# Editing a nanobody against a bacterial DUF4242 domain

The starting design is a nanobody whose three binding loops (CDRs) sit against a helix and neighbouring loops of a bacterial DUF4242 domain-containing protein. All structures and binding outcomes here are computer predictions rather than measurements. Numbering is sequential along each chain.

Target: MPKFIIERELPGAGALPQQELKAISQKSCDVLREMGPEVQWLESYITGDKIYCVYIAPNEGLIREHAQKGEFPINSVSRVMNVIDPTTAE

Starting design: QVQLVESGGGLVQAGGSLRLSCAVSGRTFYIFYAGWFRQAPGKEREFVATIRWYTGETLYADSVKGRFTISRDTAKNMVFLQMNSLKIEDTALYYCAVSESLRGEPPTRPEEYKYWGQGTQVTVSS

Here is the predicted structure of the unmutated complex.
């Protein structure tokens, strides 16, 4: 099943208090529960002013539906075509 | 579901002060913004102020900047609007509203707010 990286602009994301991160996470999980098991949230990386989320889903449309239902920012959605690390050089 | 109940409105002389309160109840765990709007007779509902719930970061309409202060108490789920140096033009029905949206910039439009109170009347006399 395809993997996607979602870029979300959220000013001040890197300084968000833990309680807000918990609220954001709870809302995402609630939306996923309503949508069913086809969309899976793996993890998110929070930088200064952006959040990069990693999802598994059948298609990009479901990723955008999740963002619409959760009222999350969505600036780009990129399908992961390959993953490399230092072992790829071997 | 979220319910909001405003209080603190009333009649006040120009130059006076009022403090509005808004009690927020129900499923409040993902409120991200709380705001105040106002509506004068024959006019559209206009933005007054908003506060980011968990950080306390604020944004004000130009017409109230320096005179009004929005605040909140996250432990008690309360939103407040301290209104100083009131003008006749501030006469309106004042609404408390909350947004569950994280879309970009602080929400300043009524359609970005999901839950609304019934409003409290503020009347400023000369």
């Amino acid at each position: 099943m395809p993997k996607f990286i979602i870029e979300r602009e959220l000013p001040g994301a890197g300084a968000l208090p833990q309680q807000e991160l918990k609220a954001i996470s709870q809302k995402s999980c609630d939306v996923l529960r309503e949508m069913g098991p086809e969309v899976q949230w793996l993890e998110s990386y929070i930088t200064g002013d952006k959040i990069y989320c990693v999802y598994i889903a059948p298609n990009e449309g479901l990723i955008r539906e999740h963002a619409q239902k959760g009222e999350f920012p969505i600036n780009s959605v990129s399908r992961v075509m390959n993953v490399i690390d230092p072992t790829t050089a071997e | 579901q979220v319910q909001l109940v405003e209080s603190g409105g009333g009649l006040v002389q120009a130059g006076g002060s009022l403090r509005l309160s808004c009690a927020v109840s129900g499923r409040t765990f993902y409120i991200f913004y709380a705001g105040w709007f106002r509506q004068a007779p024959g006019k559209e509902r206009e933005f007054v102020a908003t506060i980011r719930w968990y950080t306390g970061e604020t944004l004000y309409a130009d017409s109230v900047k320096g005179r009004f202060t929005i605040s909140r108490d996250t432990a008690k789920n309360m939103v407040f609007l301290q209104m100083n140096s009131l003008k006749i033009e501030d006469t309106a029905l004042y609404y408390c509203a909350v947004s569950e949206s994280l879309r970009g910039e602080p929400p300043t439009r009524p359609e970005e707010y999901k839950y609304w109170g019934q409003g409290t009347q503020v009347t400023v006399s000369s």

The binder's Tyr30 and Phe32 (CDR1) and Tyr54 (CDR2) cover the target helix between Gln19 and Lys27, while its Arg52 pairs with target Glu20. In CDR3, Glu100 engages target Lys27, and Leu102 nestles among target Leu10, Ile24 and Phe72. This design is initially the current lead.

## 1. R52L+R103T

Binder Arg52 forms a salt bridge with target Glu20, while Arg103 in CDR3 lies against target Glu71 and hydrogen-bonds to the Gln68 backbone. The predicted bottom line is far poorer binding. No reliable pose emerges, plausibly because two positive charges are lost beside acidic target residues.

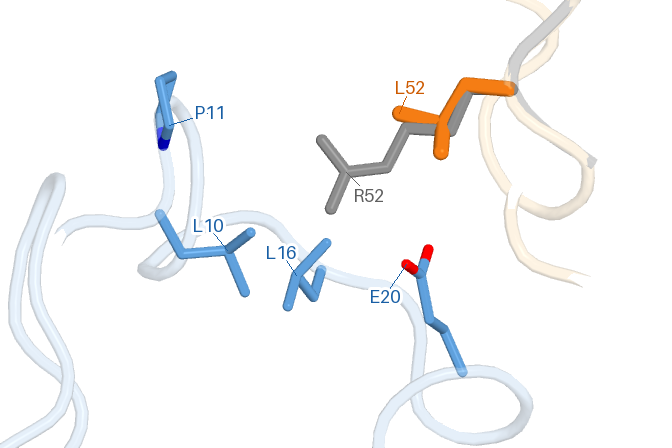
R52L overlaid on the earlier pose near target Leu16 and Glu20, with the old side chain gray, the new one orange and target residues blue. Here and below, any dashes link polar atoms that lie close in one sampled model; the text counts only contacts that most of the models share.

## 2. S101R

Binder Ser101, in CDR3, rests against target Glu71. Predicted affinity is higher, and this candidate becomes the current lead. Arg101 keeps the contact and adds a salt bridge to Glu71, the likely source of the gain. Binder Thr55 also reaches target Pro17.

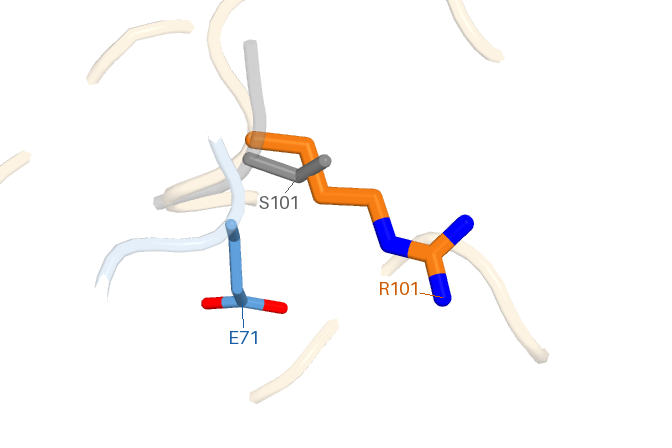
S101R beside target Glu71.

## 3. E100P+L102F

Binder Glu100 makes a backbone hydrogen bond and a salt bridge with target Lys27, but lies near the like-charged Glu71. Leu102 touches target Leu10, Ile24, Phe72 and Pro73, and bonds backbone to backbone with Glu71. Grafting these edits onto the current lead loosens its predicted grip. The Lys27 salt bridge, Glu71 backbone bond and Pro73 contact disappear, suggesting that rigid proline and bulkier phenylalanine together displace the loop.

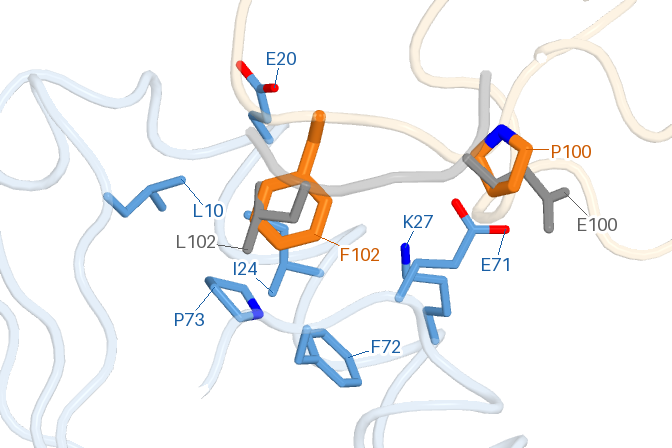
E100P+L102F among target Leu10, Ile24, Lys27, Glu71 and Phe72.

## 4. R101S+L102F

Binder Arg101 pairs with target Glu71, and Leu102 occupies the adjacent hydrophobic patch. In the prediction, these edits appear to impair binding. Ser101 hydrogen-bonds to Glu71, and Phe102 trades target Pro73 for Leu16 and Glu20. Neither seems to repay the lost salt bridge.

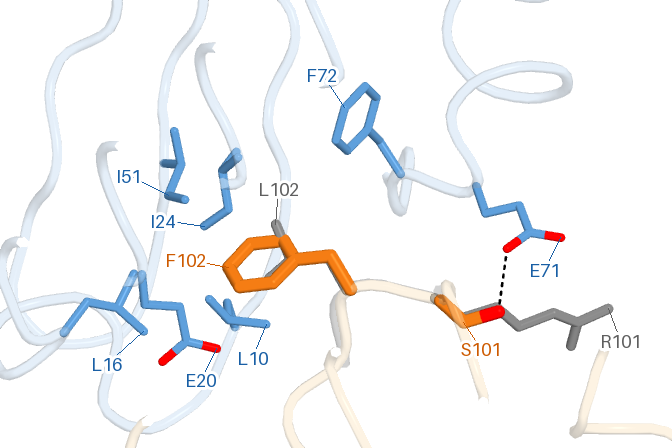
R101S+L102F near target Leu16, Ile24, Glu71 and Phe72.

## 5. T55E+E100D

Binder Thr55, in CDR2, touches target Pro17, while Glu100 pairs with target Lys27. The bottom line is much poorer predicted binding, without a dependable pose. Glu55 may be repelled by target Glu20, and the shorter Asp100 may hold its charge awkwardly near Glu71.

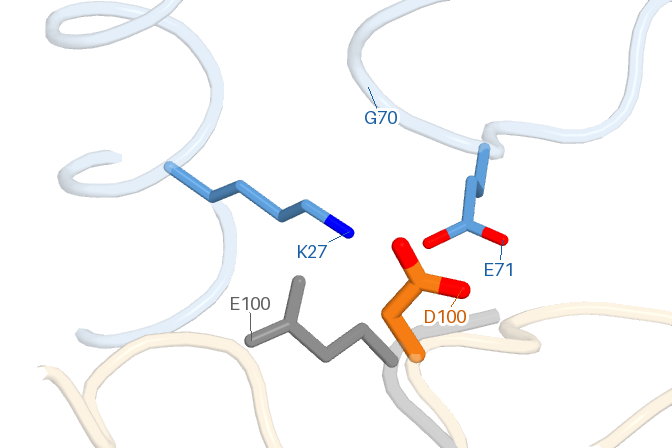
E100D overlaid on the earlier pose near target Lys27 and Glu71.

## 6. T28I+E100D

Binder Thr28, in CDR1, only grazes target Asp30, while Glu100 lies between target Lys27 and Glu71. Predicted affinity is far lower. Ile28 makes no lasting contact, and Asp100 keeps glutamate's interactions, but binder Leu102 loses its backbone bond to Glu71. Aspartate, shared with the previous candidate, may distort CDR3, although it is never tested alone.

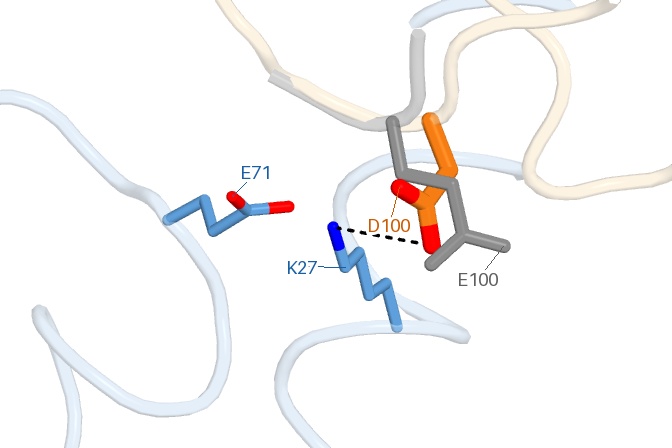
E100D beside target Lys27 and Glu71.

## 7. R52N+R101I

Binder Arg52 and Arg101 form salt bridges with target Glu20 and Glu71, respectively. These edits greatly loosen the predicted grip, leaving no trustworthy pose. Neither replacement can pair charges. Since both candidates lacking Arg52 fare so badly, its bridge is probably an anchor, although each carries a second edit.

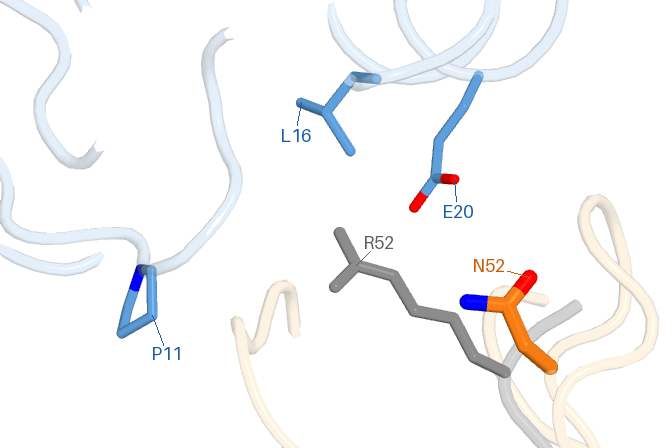
R52N near target Pro11, Leu16 and Glu20.

## 8. E100T+R101A

Binder Glu100 pairs with target Lys27 but crowds the negative Glu71, which Arg101 engages. The edits appear to improve predicted binding, and this candidate becomes the current lead. Thr100 keeps the backbone bond to Lys27 and hydrogen-bonds to Glu71, against which Ala101 rests. Replacing repulsion with a hydrogen bond may make the arginine dispensable. CDR1 also shifts: binder Arg27 pairs with target Asp30, and Phe29 reaches target Ala23 and Gln26.

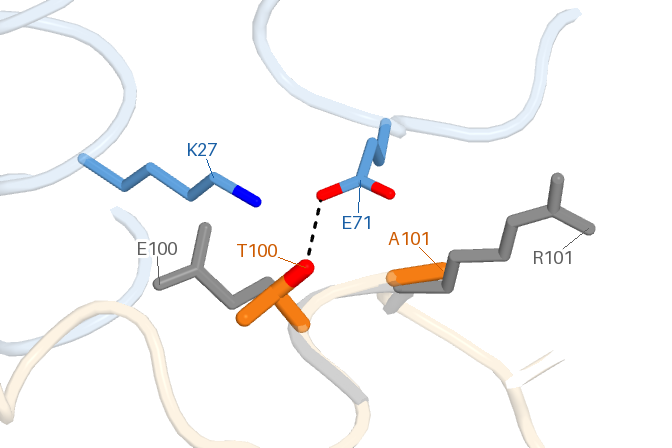
E100T+R101A beside target Lys27 and Glu71.

## 9. Y33F

Binder Tyr33, in CDR1, has no persistent target contact. The predicted bottom line is essentially unaffected binding, so the current lead stays. Phe33 is equally uninvolved. Binder Tyr30 and Phe32 gain helix contacts as Arg27 and Phe29 lose some, apparently an even exchange.

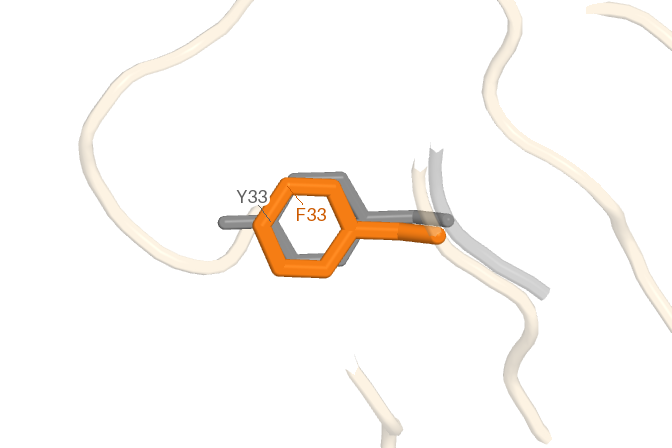
Y33F, with no target residue close enough to draw.

## 10. L102V

Binder Leu102 covers target Leu10, Ile24, Phe72 and Pro73. Predicted affinity is similar, and the edit is not retained. Val102 loses Pro73 but keeps the others and the Glu71 backbone bond, so a smaller hydrophobic side chain seems sufficient.

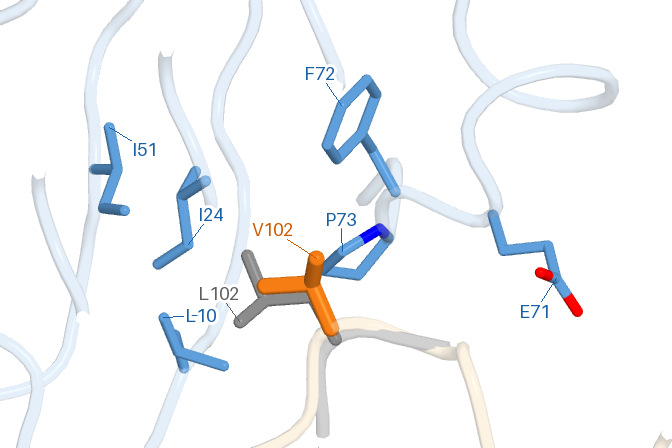
L102V among target Leu10, Ile24, Phe72 and Pro73.

## 11. F29S+T100E+R103F+G104A

Binder Phe29 lies along target Ala23, Gln26, Lys27 and Asp30, and Thr100 bonds to Lys27 and Glu71. In CDR3, Arg103 now only brushes target Leu10, and Gly104 skims Leu10 and Pro11. Grafting on these edits weakens the predicted grip. Ala104 settles against Pro11 and Phe103 stays peripheral, but Ser29 gives up most helix contact, Glu100 restores the repulsion, and binder Leu102 loses Leu10 and Pro73. Any of these setbacks could contribute.

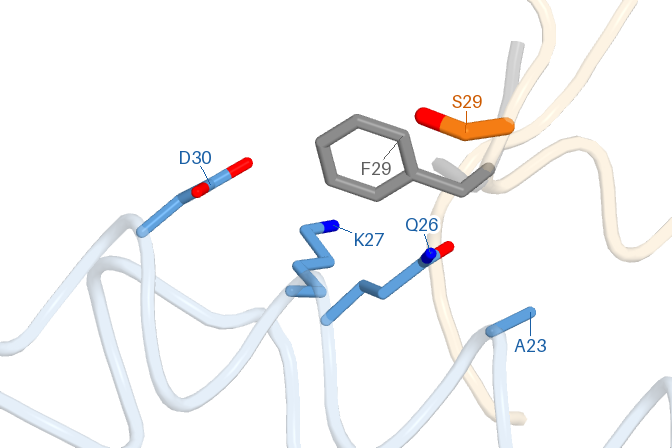
F29S beside target Ala23, Gln26, Lys27 and Asp30.

## 12. F29N+R103W

Binder Phe29 covers the target helix, while Arg103 grazes target Leu10. These edits appear to impair predicted binding. Asn29 substitutes a hydrogen bond to target Gln26 for broad packing, Trp103 remains marginal, and binder Leu102 loses target Leu10 and Ile24. As in the previous candidate, a small polar residue at 29 accompanies an aromatic at 103, so either could be responsible.

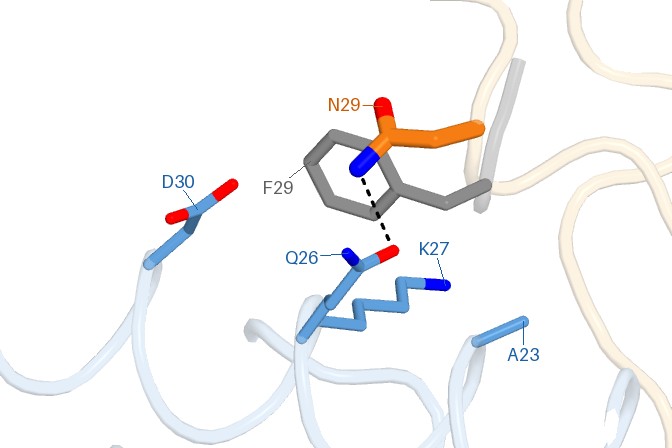
F29N beside target Ala23, Gln26, Lys27 and Asp30.

## 13. E112Q

Binder Glu112, late in CDR3, makes no sustained target contact. The bottom line is little change in predicted binding, and the current lead stays. Gln112 also remains clear of the target, so this charge probably matters little.

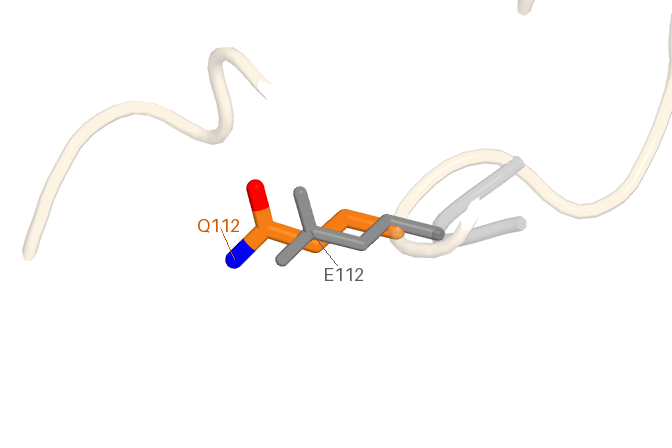
E112Q, with no target residue within drawing range.

## 14. Y30N+T55F

Binder Tyr30 lies against target Lys27 and Asp30, hydrogen-bonding to the latter, while Thr55 touches target Pro17. Predicted affinity is much lower. Asn30 retains only the Lys27 contact, and Phe55 still meets Pro17. Losing tyrosine's ring and reach to Asp30 is the likelier cause, though bulk at 55 may contribute.

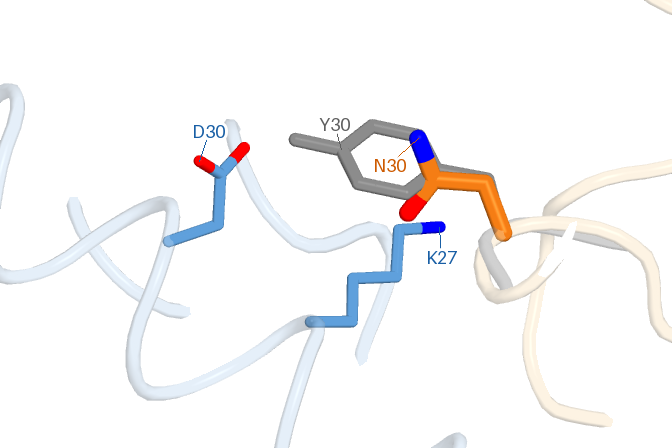
Y30N beside target Lys27 and Asp30.

## 15. F32W+L102F

Binder Phe32 touches target Glu20 and Ile24, next to the patch held by Leu102. Grafting on these edits leaves the predicted grip about the same, and neither is kept. Trp32 adds target Leu16, while Phe102 exchanges Leu10 and Pro73 for Lys27 and keeps its backbone bond. The larger rings seem to redistribute packing without improving it.

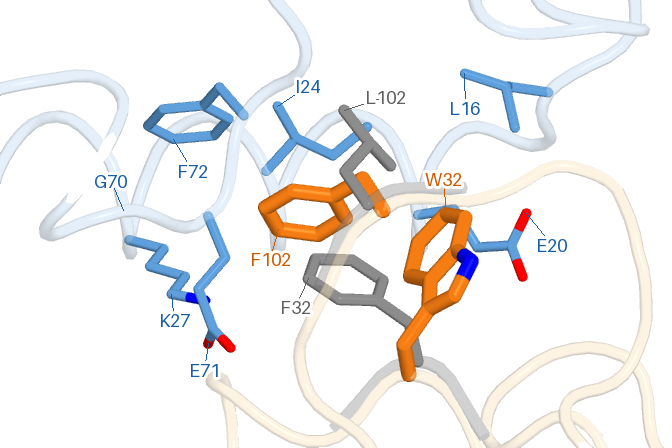
F32W+L102F near target Leu16, Glu20, Ile24, Lys27 and Phe72.

## 16. F29W+Y54N+T100I+L102T

Binder Phe29 lies along the target helix, and Tyr54 covers its Gln19, Glu20 and Ala23. Thr100 bonds to target Lys27 and Glu71, and Leu102 fills the hydrophobic patch. The edits appear to impair predicted binding severely, and no credible pose results. Removing an aromatic ring and a hydrogen-bonding hydroxyl while making position 102 polar probably undermines several supports at once.

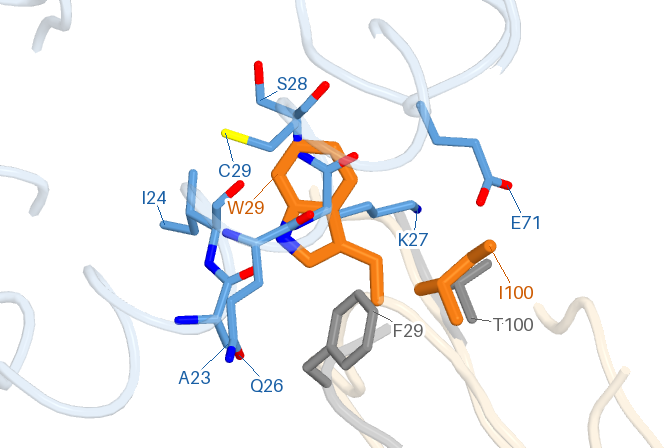
F29W and T100I overlaid on the earlier pose near target Ala23, Gln26, Lys27 and Glu71.

## 17. Y33F+T55S+E57T+E105T

Binder Thr55 touches target Pro17, whereas Tyr33, Glu57 (CDR2) and Glu105 (CDR3) have no stable target contacts. The predicted bottom line is improved binding, making this candidate the current lead. Thr105 now rests against target Pro11, Ser55 only brushes Pro17, and Phe33 and Thr57 stay clear. CDR1 shifts as it did with Y33F alone, which brought no gain. The Pro11 contact, or less negative charge facing a site containing Glu20 and Glu71, may explain the benefit, but neither is isolated.

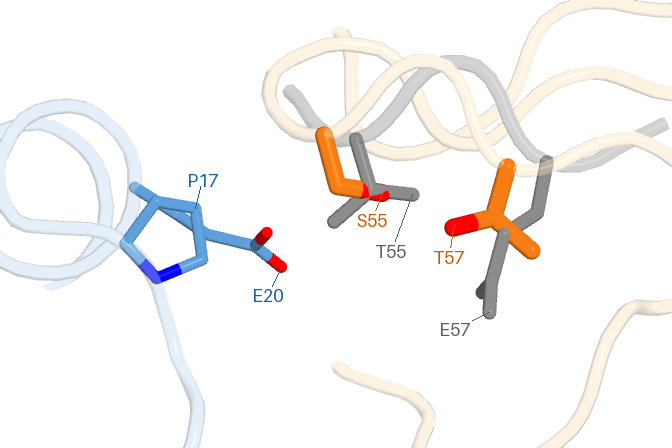
T55S and E57T near target Pro17 and Glu20.

## The final design and what the target wants

The last candidate is the best overall, with a confidently modelled interface and far better predicted binding than the starting design. It carries Y33F+T55S+E57T+E100T+S101A+E105T.

Final design: QVQLVESGGGLVQAGGSLRLSCAVSGRTFYIFFAGWFRQAPGKEREFVATIRWYSGTTLYADSVKGRFTISRDTAKNMVFLQMNSLKIEDTALYYCAVSTALRGTPPTRPEEYKYWGQGTQVTVSS

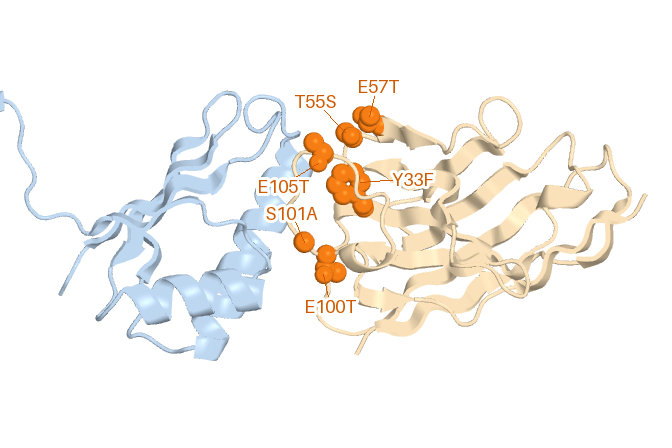
The final complex, with the target pale blue, the binder pale orange and side chains that differ from the start as orange spheres.

Along the target helix, the predictions favor aromatic residues at binder positions 30, 32 and 54, including a Tyr30 that hydrogen-bonds to target Asp30, and an arginine at 52 to pair with target Glu20. In CDR3, they favor a neutral hydrogen-bond donor such as threonine at 100, beside target Lys27 and Glu71. Alanine then suffices at 101, whereas arginine helps when 100 is glutamate. Position 102 needs a hydrophobic side chain against target Ile24 and Phe72, with its backbone bonded to Glu71. Leucine and valine serve about equally, and phenylalanine shows no advantage. Threonine at 105 may add a useful contact with target Pro11.

The predictions argue against acidic residues or proline at binder position 100, replacing Arg52, and swapping the aromatics at 29, 30 or 54 for small polar residues. These cautions come from combined edits, so each position's individual share remains uncertain.